The target is a small ubiquitin-related modifier (SUMO), a protein that cells attach to other proteins to regulate them. The site considered here spans a β-strand, a neighbouring helix and nearby loops, and the binder is an antibody Fv.

Target sequence: MSLSDFHSYKMEMGIHFKVKMTTPLKKLKKSYCQRQGVPVNSLRFLFEGQRIADNHTPEELGMEEEDVIEVYQEQIGGHSTV

Starting design: VH: QVQLQESGPGLVKPSETLSLTCTVSGFSVDKDSMHWVRQAPGKGLEWLGVILDEDIEAYNTPFTSRLTISVDTSKNQFSLKLSSVTAADTAVYYCAREKNYNLGHWGQGTLVTVSS VL: EIVLTQSPDFQSVTPKEKVTITCRASQSIGNSLHWYQQKPDQSPKLLIKHTSELDSGIPSRFSGSGSGTDFTLTINSLEAEDAATYYCQQSPDLSPTFGQGTKLEIK

Predicted starting complex, target first:
């Protein structure tokens, strides 16, 4: 376990995040959706091509400093409602 | 009942680190999202960053290499460090509380001047 | 990034007039637009949240309207203490973005 619990990550669109290696990423995903003004389930979050589940942590995903989370719209078509 | 107050040095030399503290009362600093926003003289408001809780922080992109935000729950304080400052960092710095997605509570602001 | 453009930048107004300030977003933001008032040498103060909801304690002469990309703040009978700079802000959903401000001065 790292003595420093915080690591820096990036998301597409240039937002820089710092989060503990053991923190489930659910709140980060929810906060990002809220910042985008879109429903929580309207976006999918990927690390190295793998979808990030709500209970995943950076440690479980093997993320390292400055790694990038990619963000895509779910492919459902139509409008998202705010 | 809710109060926020910024404190720190009013003058910082170029290339040094600007350090500010926001002391809060009426709520616990770790229970709501806390933001730093600044305003250069005669200019508009510029968002710097937020701490969502003690585990997650987000930053405005131009500041990612220079800005550190932190929380000290034992002192109920929210802090900012901005390294390698220049005259462009001269501004009034505000801390603000977000609840229900609104910045409803702001500190009074503190002017920081970056000058030789 | 969502850019908010306010109009006008500056307006000199007479007490009791109706004043309208607009805010245009570079992309649709639904109703996630908030208005702040900042008097000289003071911090910003939340006026209107989610386009049209007055914050607690805000006088009823203030109102907000709009949706999508076009939003309006209206002051229905300007009072002298309303001389201030007004900012629109989209919610913290995407790095809170502020408009450039509209300064109102009293004649």
């Amino acid at each position: 376990m790292s003595l420093s619990d915080f690591h820096s990550y990036k998301m597409e669109m240039g937002i820089h995040f710092k989060v503990k290696m053991t923190t489930p990423l659910k709140k980060l995903k929810k906060s990002y959706c809220q910042r985008q003004g879109v429903p929580v389930n309207s976006l999918r979050f990927l690390f190295e091509g793998q979808r990030i589940a709500d209970n995943h942590t950076p440690e479980e995903l093997g993320m390292e400093e400055e790694d990038v989370i990619e963000v895509y719209q779910e492919q459902i078509g139509g409008h998202s409602t705010v | 009942q809710v109060q926020l107050q910024e404190s720190g040095p009013g003058l910082v030399k170029p290339s040094e680190t600007l350090s500010l503290t926001c002391t809060v009362s009426g709520f616990s600093v770790d229970k709501d999202s806390m933001h730093w926003v600044r305003q250069a003289p005669g200019k508009g408001l510029e968002w710097l960053g937020v701490i969502l809780d003690e585990d997650i922080e987000a930053y405005n992109t131009p500041f990612t290499s220079r800005l550190t935000i932190s929380v000290d729950t034992s002192k109920n304080q929210f802090s900012l460090k901005l390294s390698s400052v220049t005259a462009a960092d001269t501004a009034v710095y505000y801390c603000a509380r977000e609840k229900n997605y609104n910045l409803g509570h702001w500190g009074q602001g503190t002017l920081v001047t970056v000058s030789s | 990034e969502i850019v908010l453009t306010q109009s006008p930048d500056f307006q000199s107004v007479t007490p009791k007039e109706k004043v309208t300030i607009t805010c245009r977003a570079s992309q649709s933001i639904g109703n996630s637009l908030h208005w702040y008032q900042q008097k000289p040498d003071q911090s910003p103060k939340l006026l209107i949240k989610h386009t049209s909801e007055l914050d607690s304690g805000i006088p009823s002469r203030f109102s907000g309207s709009g949706s999508g990309t076009d939003f309006t703040l209206t002051i229905n009978s300007l009072e002298a203490e309303d001389a201030a700079t007004y900012y629109c802000q989209q919610s913290p959903d995407l790095s809170p973005t502020f408009g450039q401000g509209t300064k109102l001065e009293i004649k």

Binder residues carry the prefix H: or L: for the heavy or light chain, while target residues have none. Numbering is sequential along each chain, not by an antibody scheme. All structures and effects on binding are computed rather than measured. Each variant is compared with the template, the best design so far. In the starting template, the heavy-chain loop CDR-H2 pairs with the target backbone at H16 and K18, H:Y101 meets Q34, and L:L94 rests against I15 and R35.

Introduced into the template, H:Y101R + L:N31T + L:S95R produces essentially no change in predicted binding. In CDR-H3, the tyrosine's packing and hydrogen bond with Q34 give way to an arginine that bonds to the Q34 backbone and lies against R35, possibly an even trade. L:T31, like the asparagine, makes no lasting contact, and L:R95 only grazes M13 and G14. The template is unchanged.

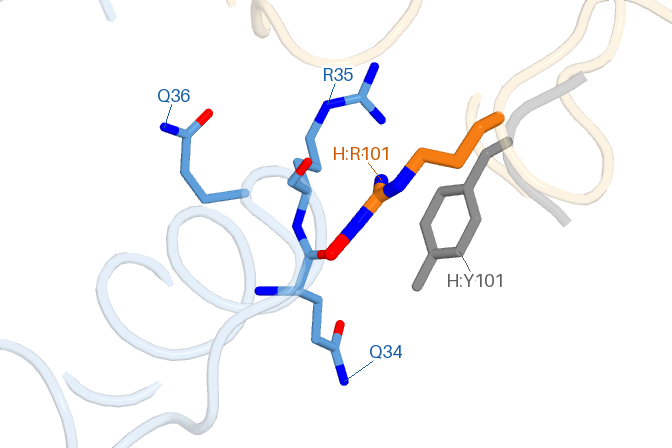
H:Y101R beside Q34, R35 and Q36, with the old side chain in gray (overlaid on the new pose), the new one in orange and target residues in blue. Dashes in these pictures mark polar contacts in a single prediction; the text counts only contacts that most of the models share.

With L:D93S + L:S95R, predicted binding goes up. In CDR-L3, L:D93 merely brushes R35 and Q36, whereas the serine hydrogen-bonds to E12, an acid that an aspartate would tend to repel. L:R95 lies along G14 and I15, where the serine it replaces had no stable contact. Since L:S95R brought no net gain in the previous combination, it may depend on its neighbour. Both substitutions enter the template.

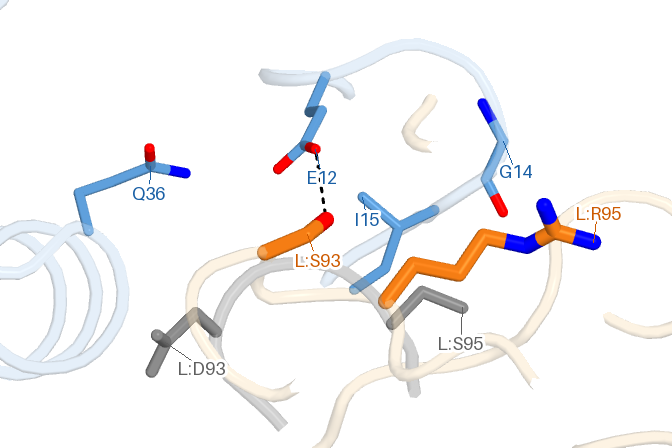
L:D93S + L:S95R with E12, G14, I15 and Q36, the old binder overlaid on the new pose.

As a variant of the template, H:S33E + H:D53E + H:D55N is predicted to be a stronger binder. In CDR-H1, H:E33 turns a hydrogen bond with R35 into a salt bridge, a plausible source of the gain. The longer H:E53 reaches further onto K27. H:N55 gives up the aspartate's bonds to T23 and K27, but keeps the backbone pairing with K20 and adds packing against F6. All three are carried forward.

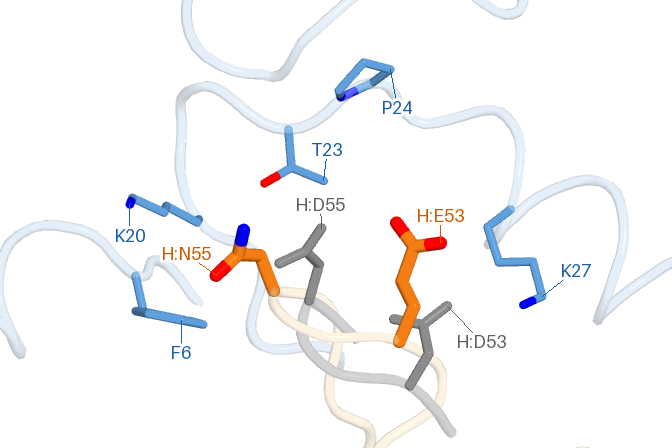
H:D55N + H:D53E with F6, K20, T23 and K27.

H:E57I + L:L94Q is expected to leave the binder holding the target more tightly. H:I57 preserves the backbone bond to K18. L:Q94 packs against F17 and R35 as the leucine did, while adding hydrogen bonds to S31, R35 and, through its backbone, E12. An amide seems well suited to this partly polar surface, although its effect is not isolated. The pair joins the template.

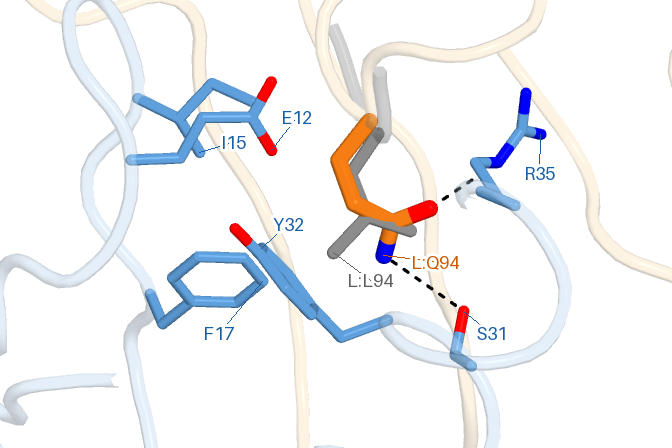
L:L94Q among E12, F17, S31, Y32 and R35.

Placed in the template, H:Y59F + H:Y101I produces a loss in predicted binding. H:F59 retains the tyrosine's contacts with H16 and K18. H:I101 still touches Q34, but loses the bond to its backbone and the packing against R35, perhaps because it is shorter and lacks a hydroxyl. L:Q94 also parts from F17 and S31. Neither substitution is kept.

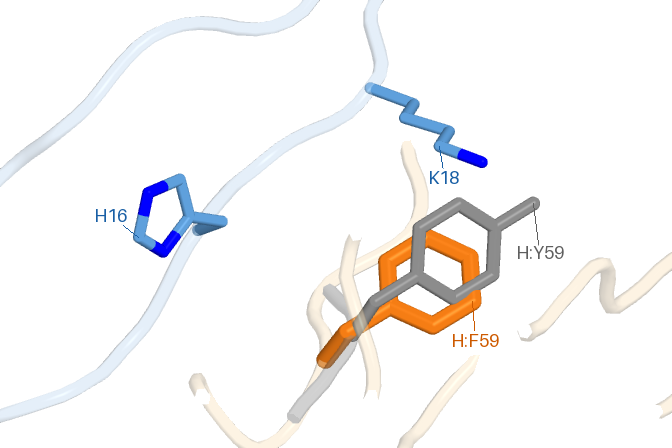
H:Y59F beside H16 and K18.

Under H:I56V + L:P92R, computed binding stays about level. The smaller H:V56 retains V19 but no longer reaches T23 or L28, and L:R92 exchanges a backbone bond to Q36 for glancing contact. New packing between H:W47 and I15 may compensate. The template stands.

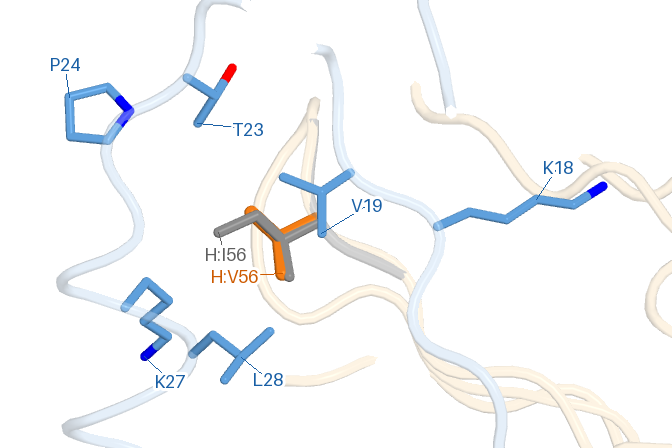
H:I56V with V19, T23, K27 and L28.

Relative to the template, H:L52F + H:E54A is a far weaker binder in the prediction. H:L52 had rested against S31 on the helix, while H:E54 scarcely reached F6. The variant cannot be placed reliably on the target, so its contacts are unknown, and crowding by the phenyl ring is only a conjecture. It is discarded.

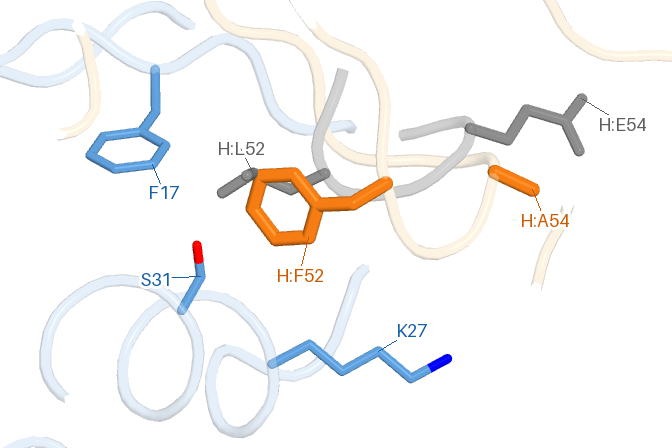
H:L52F + H:E54A with F17, K27 and S31.

H:N55D + L:Q94L + L:R95P is expected to loosen the binder's hold. H:D55 recovers its bonds to T23 and K27, but L:L94 lacks the glutamine's hydrogen bonds. L:P95 touches I15 without covering G14, and the framework residue H:T61 also leaves G14. These losses appear to outweigh the restored salt bridge, and the template is retained.

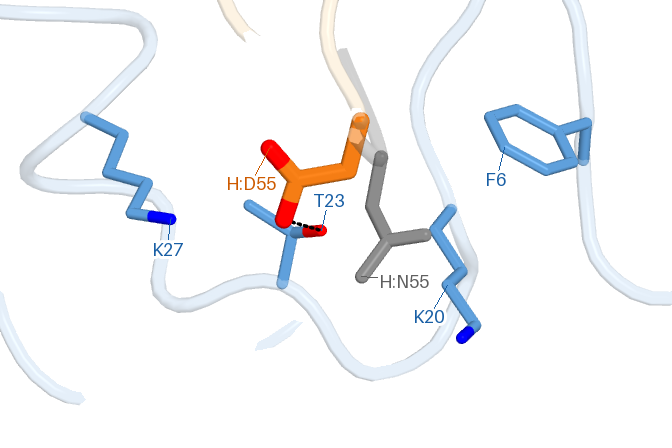
H:N55D with F6, K20, T23 and K27.

Introducing H:Y59M + L:S93D produces a large loss in predicted binding. The methionine keeps the contacts with H16 and K18, whereas L:D93 forfeits the serine's bond to E12 and only skims R35. Returning a negative charge near E12 may be unfavourable, though removal of the aromatic ring could also matter. The variant is set aside.

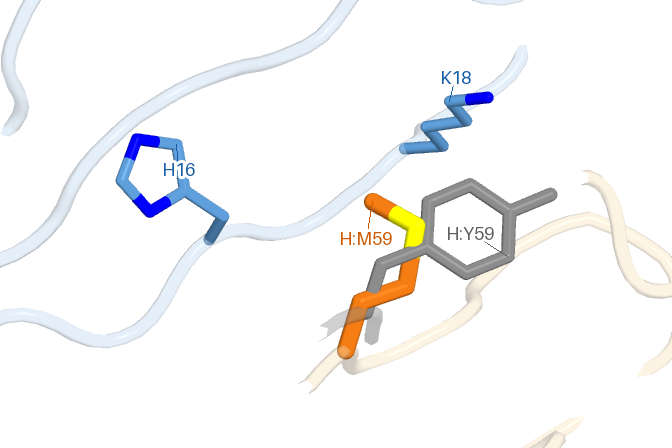
H:Y59M beside H16 and K18.

With H:I57G + L:S91E, modelled binding falls sharply. H:G57 still pairs with K18, but glycine's flexibility may destabilise the paired strand. L:E91 loses the serine's backbone bond to R35 and finds no lasting partner, while H:Y101 no longer packs against Q34 and R35. Neither substitution is adopted.

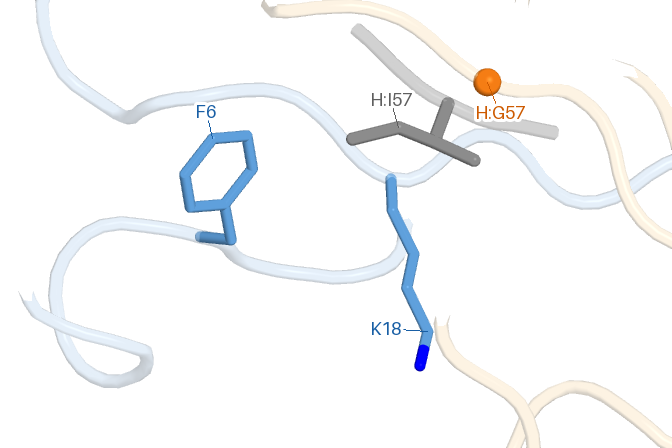
H:I57G beside F6 and K18.

As a variant, H:E98F + H:Y101R + L:S93M is predicted to bind much more weakly. H:F98 replaces a salt bridge to R35 with simple packing, which presumably leaves that charge less well compensated. H:R101 shifts from Q34 towards G37 while staying against R35, and L:M93 trades the bond to E12 for a backbone bond to Q36. The template remains as it was.

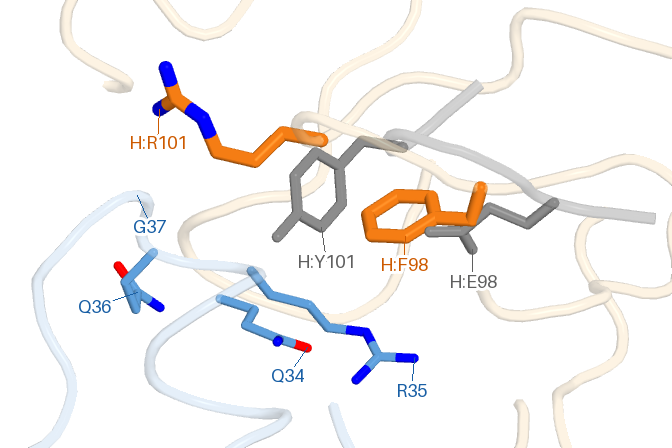
H:Y101R + H:E98F with Q34, R35, Q36 and G37.

H:I56W + H:A58T is expected to leave the binder far less tightly bound. In the template, H:I56 fits among V19, T23 and L28, and H:A58 sits against F17. Both replacements are larger and may not fit between strand and helix, but no dependable model of the complex emerges to test this. Both are dropped.

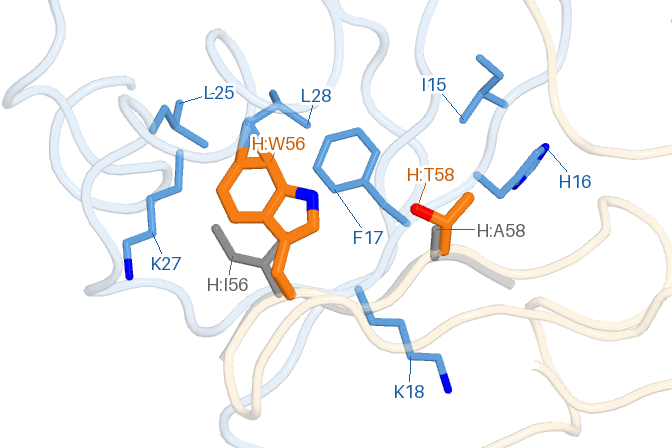
H:I56W + H:A58T with I15, F17, K27 and L28.

Brought into the template, H:N55D + L:R95L produces a large drop in computed binding. H:D55 again bonds to T23 and K27, but here loses its backbone pairing with K20. L:L95 keeps only I15, and H:T61 detaches from G14. Proline had a similar effect on these contacts, suggesting that L:R95 helps secure this end of the strand. The template is unchanged.

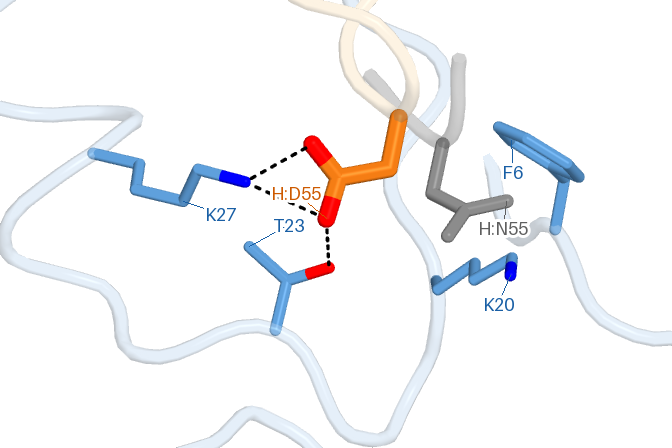
H:N55D among F6, K20, T23 and K27.

With L:P92D, predicted binding rises. The proline's backbone bond to Q36 gives way to marginal contact, so the residue's own interactions do not explain the gain. Elsewhere, H:W47 meets I15, H:L52 meets R35 and H:E53 forms a salt bridge with K27, although H:N55 and L:S91 lose contacts. Removing the proline may let CDR-L3 settle differently, consistent with L:Q94 now also engaging I15, Y32 and Q36. This variant becomes the template.

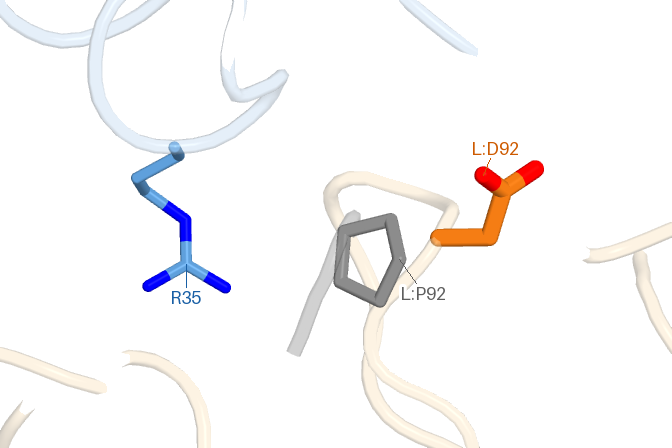
L:P92D near R35.

Against this template, H:A58S + H:Y101K + L:Q94L is modelled as a much weaker binder. The more polar H:S58 keeps F17 but loses I15, and H:K101 bonds to the backbone of R35 instead of Q34. L:L94 packs extensively but lacks the glutamine's bonds to E12, Y32 and Q36. Any of these could contribute, and none is retained.

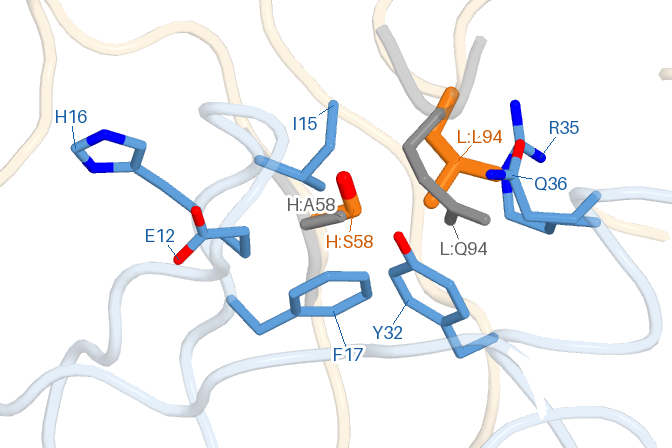
L:Q94L + H:A58S with E12, I15, F17, Y32, R35 and Q36.

H:E53D + L:Q94L is expected to leave the target held far less tightly. H:D53 preserves the salt bridge with K27. L:L94 retains most of the packing and a backbone bond to E12, but loses the hydrogen bonds to Y32, R35 and Q36. The missing amide is the likelier cause, although the shorter acid cannot be excluded. The template is kept.

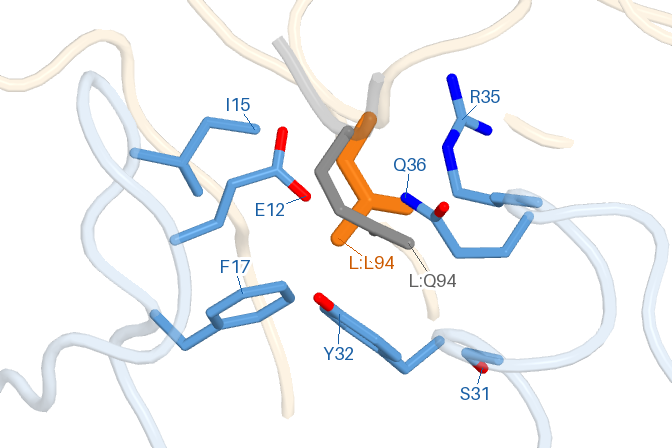
L:Q94L among E12, F17, Y32, R35 and Q36.

The best design overall is H:S33E + H:D53E + H:D55N + H:E57I + L:P92D + L:D93S + L:L94Q + L:S95R. It is predicted to bind far better than the starting design, and its interface is modelled with confidence.

Final design: VH: QVQLQESGPGLVKPSETLSLTCTVSGFSVDKDEMHWVRQAPGKGLEWLGVILEENIIAYNTPFTSRLTISVDTSKNQFSLKLSSVTAADTAVYYCAREKNYNLGHWGQGTLVTVSS VL: EIVLTQSPDFQSVTPKEKVTITCRASQSIGNSLHWYQQKPDQSPKLLIKHTSELDSGIPSRFSGSGSGTDFTLTINSLEAEDAATYYCQQSDSQRPTFGQGTKLEIK

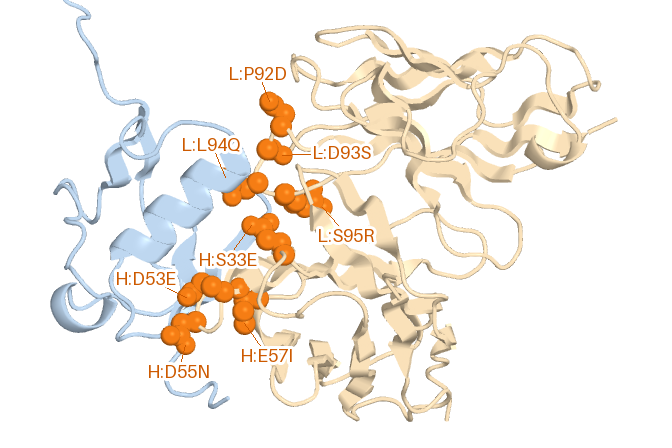
The whole final complex, with the target in pale blue, the binder in pale orange and side chains that differ from the start as orange spheres.

The predictions favour a binder that extends the target's β-sheet, with the backbones of H:N55, H:I57, H:Y59 and H:T61 pairing with K20, K18, H16 and G14. Beside this strand, aliphatic side chains of moderate size at H:L52 and H:I56, and a small one at H:A58, suit the hydrophobic surface around F17, V19 and L28. On the helix, acids are favoured opposite the basic residues, H:E33 and H:E98 at R35 and H:E53 at K27, with H:Y101 spanning Q34 and R35. In CDR-L3, the preference is for aspartate over proline at L:92, a small neutral hydrogen-bond donor at L:93, a glutamine that both packs and hydrogen-bonds at L:94, and an arginine along G14 and I15 at L:95.

Only L:P92D is tested alone, so the other preferences are inferred from combinations and contacts. With that reservation, the predictions argue against added bulk at H:52, H:56 or H:58, glycine in the paired strand, removal of an acid that meets R35, aspartate at L:93, and nonpolar replacements for L:Q94 or L:R95.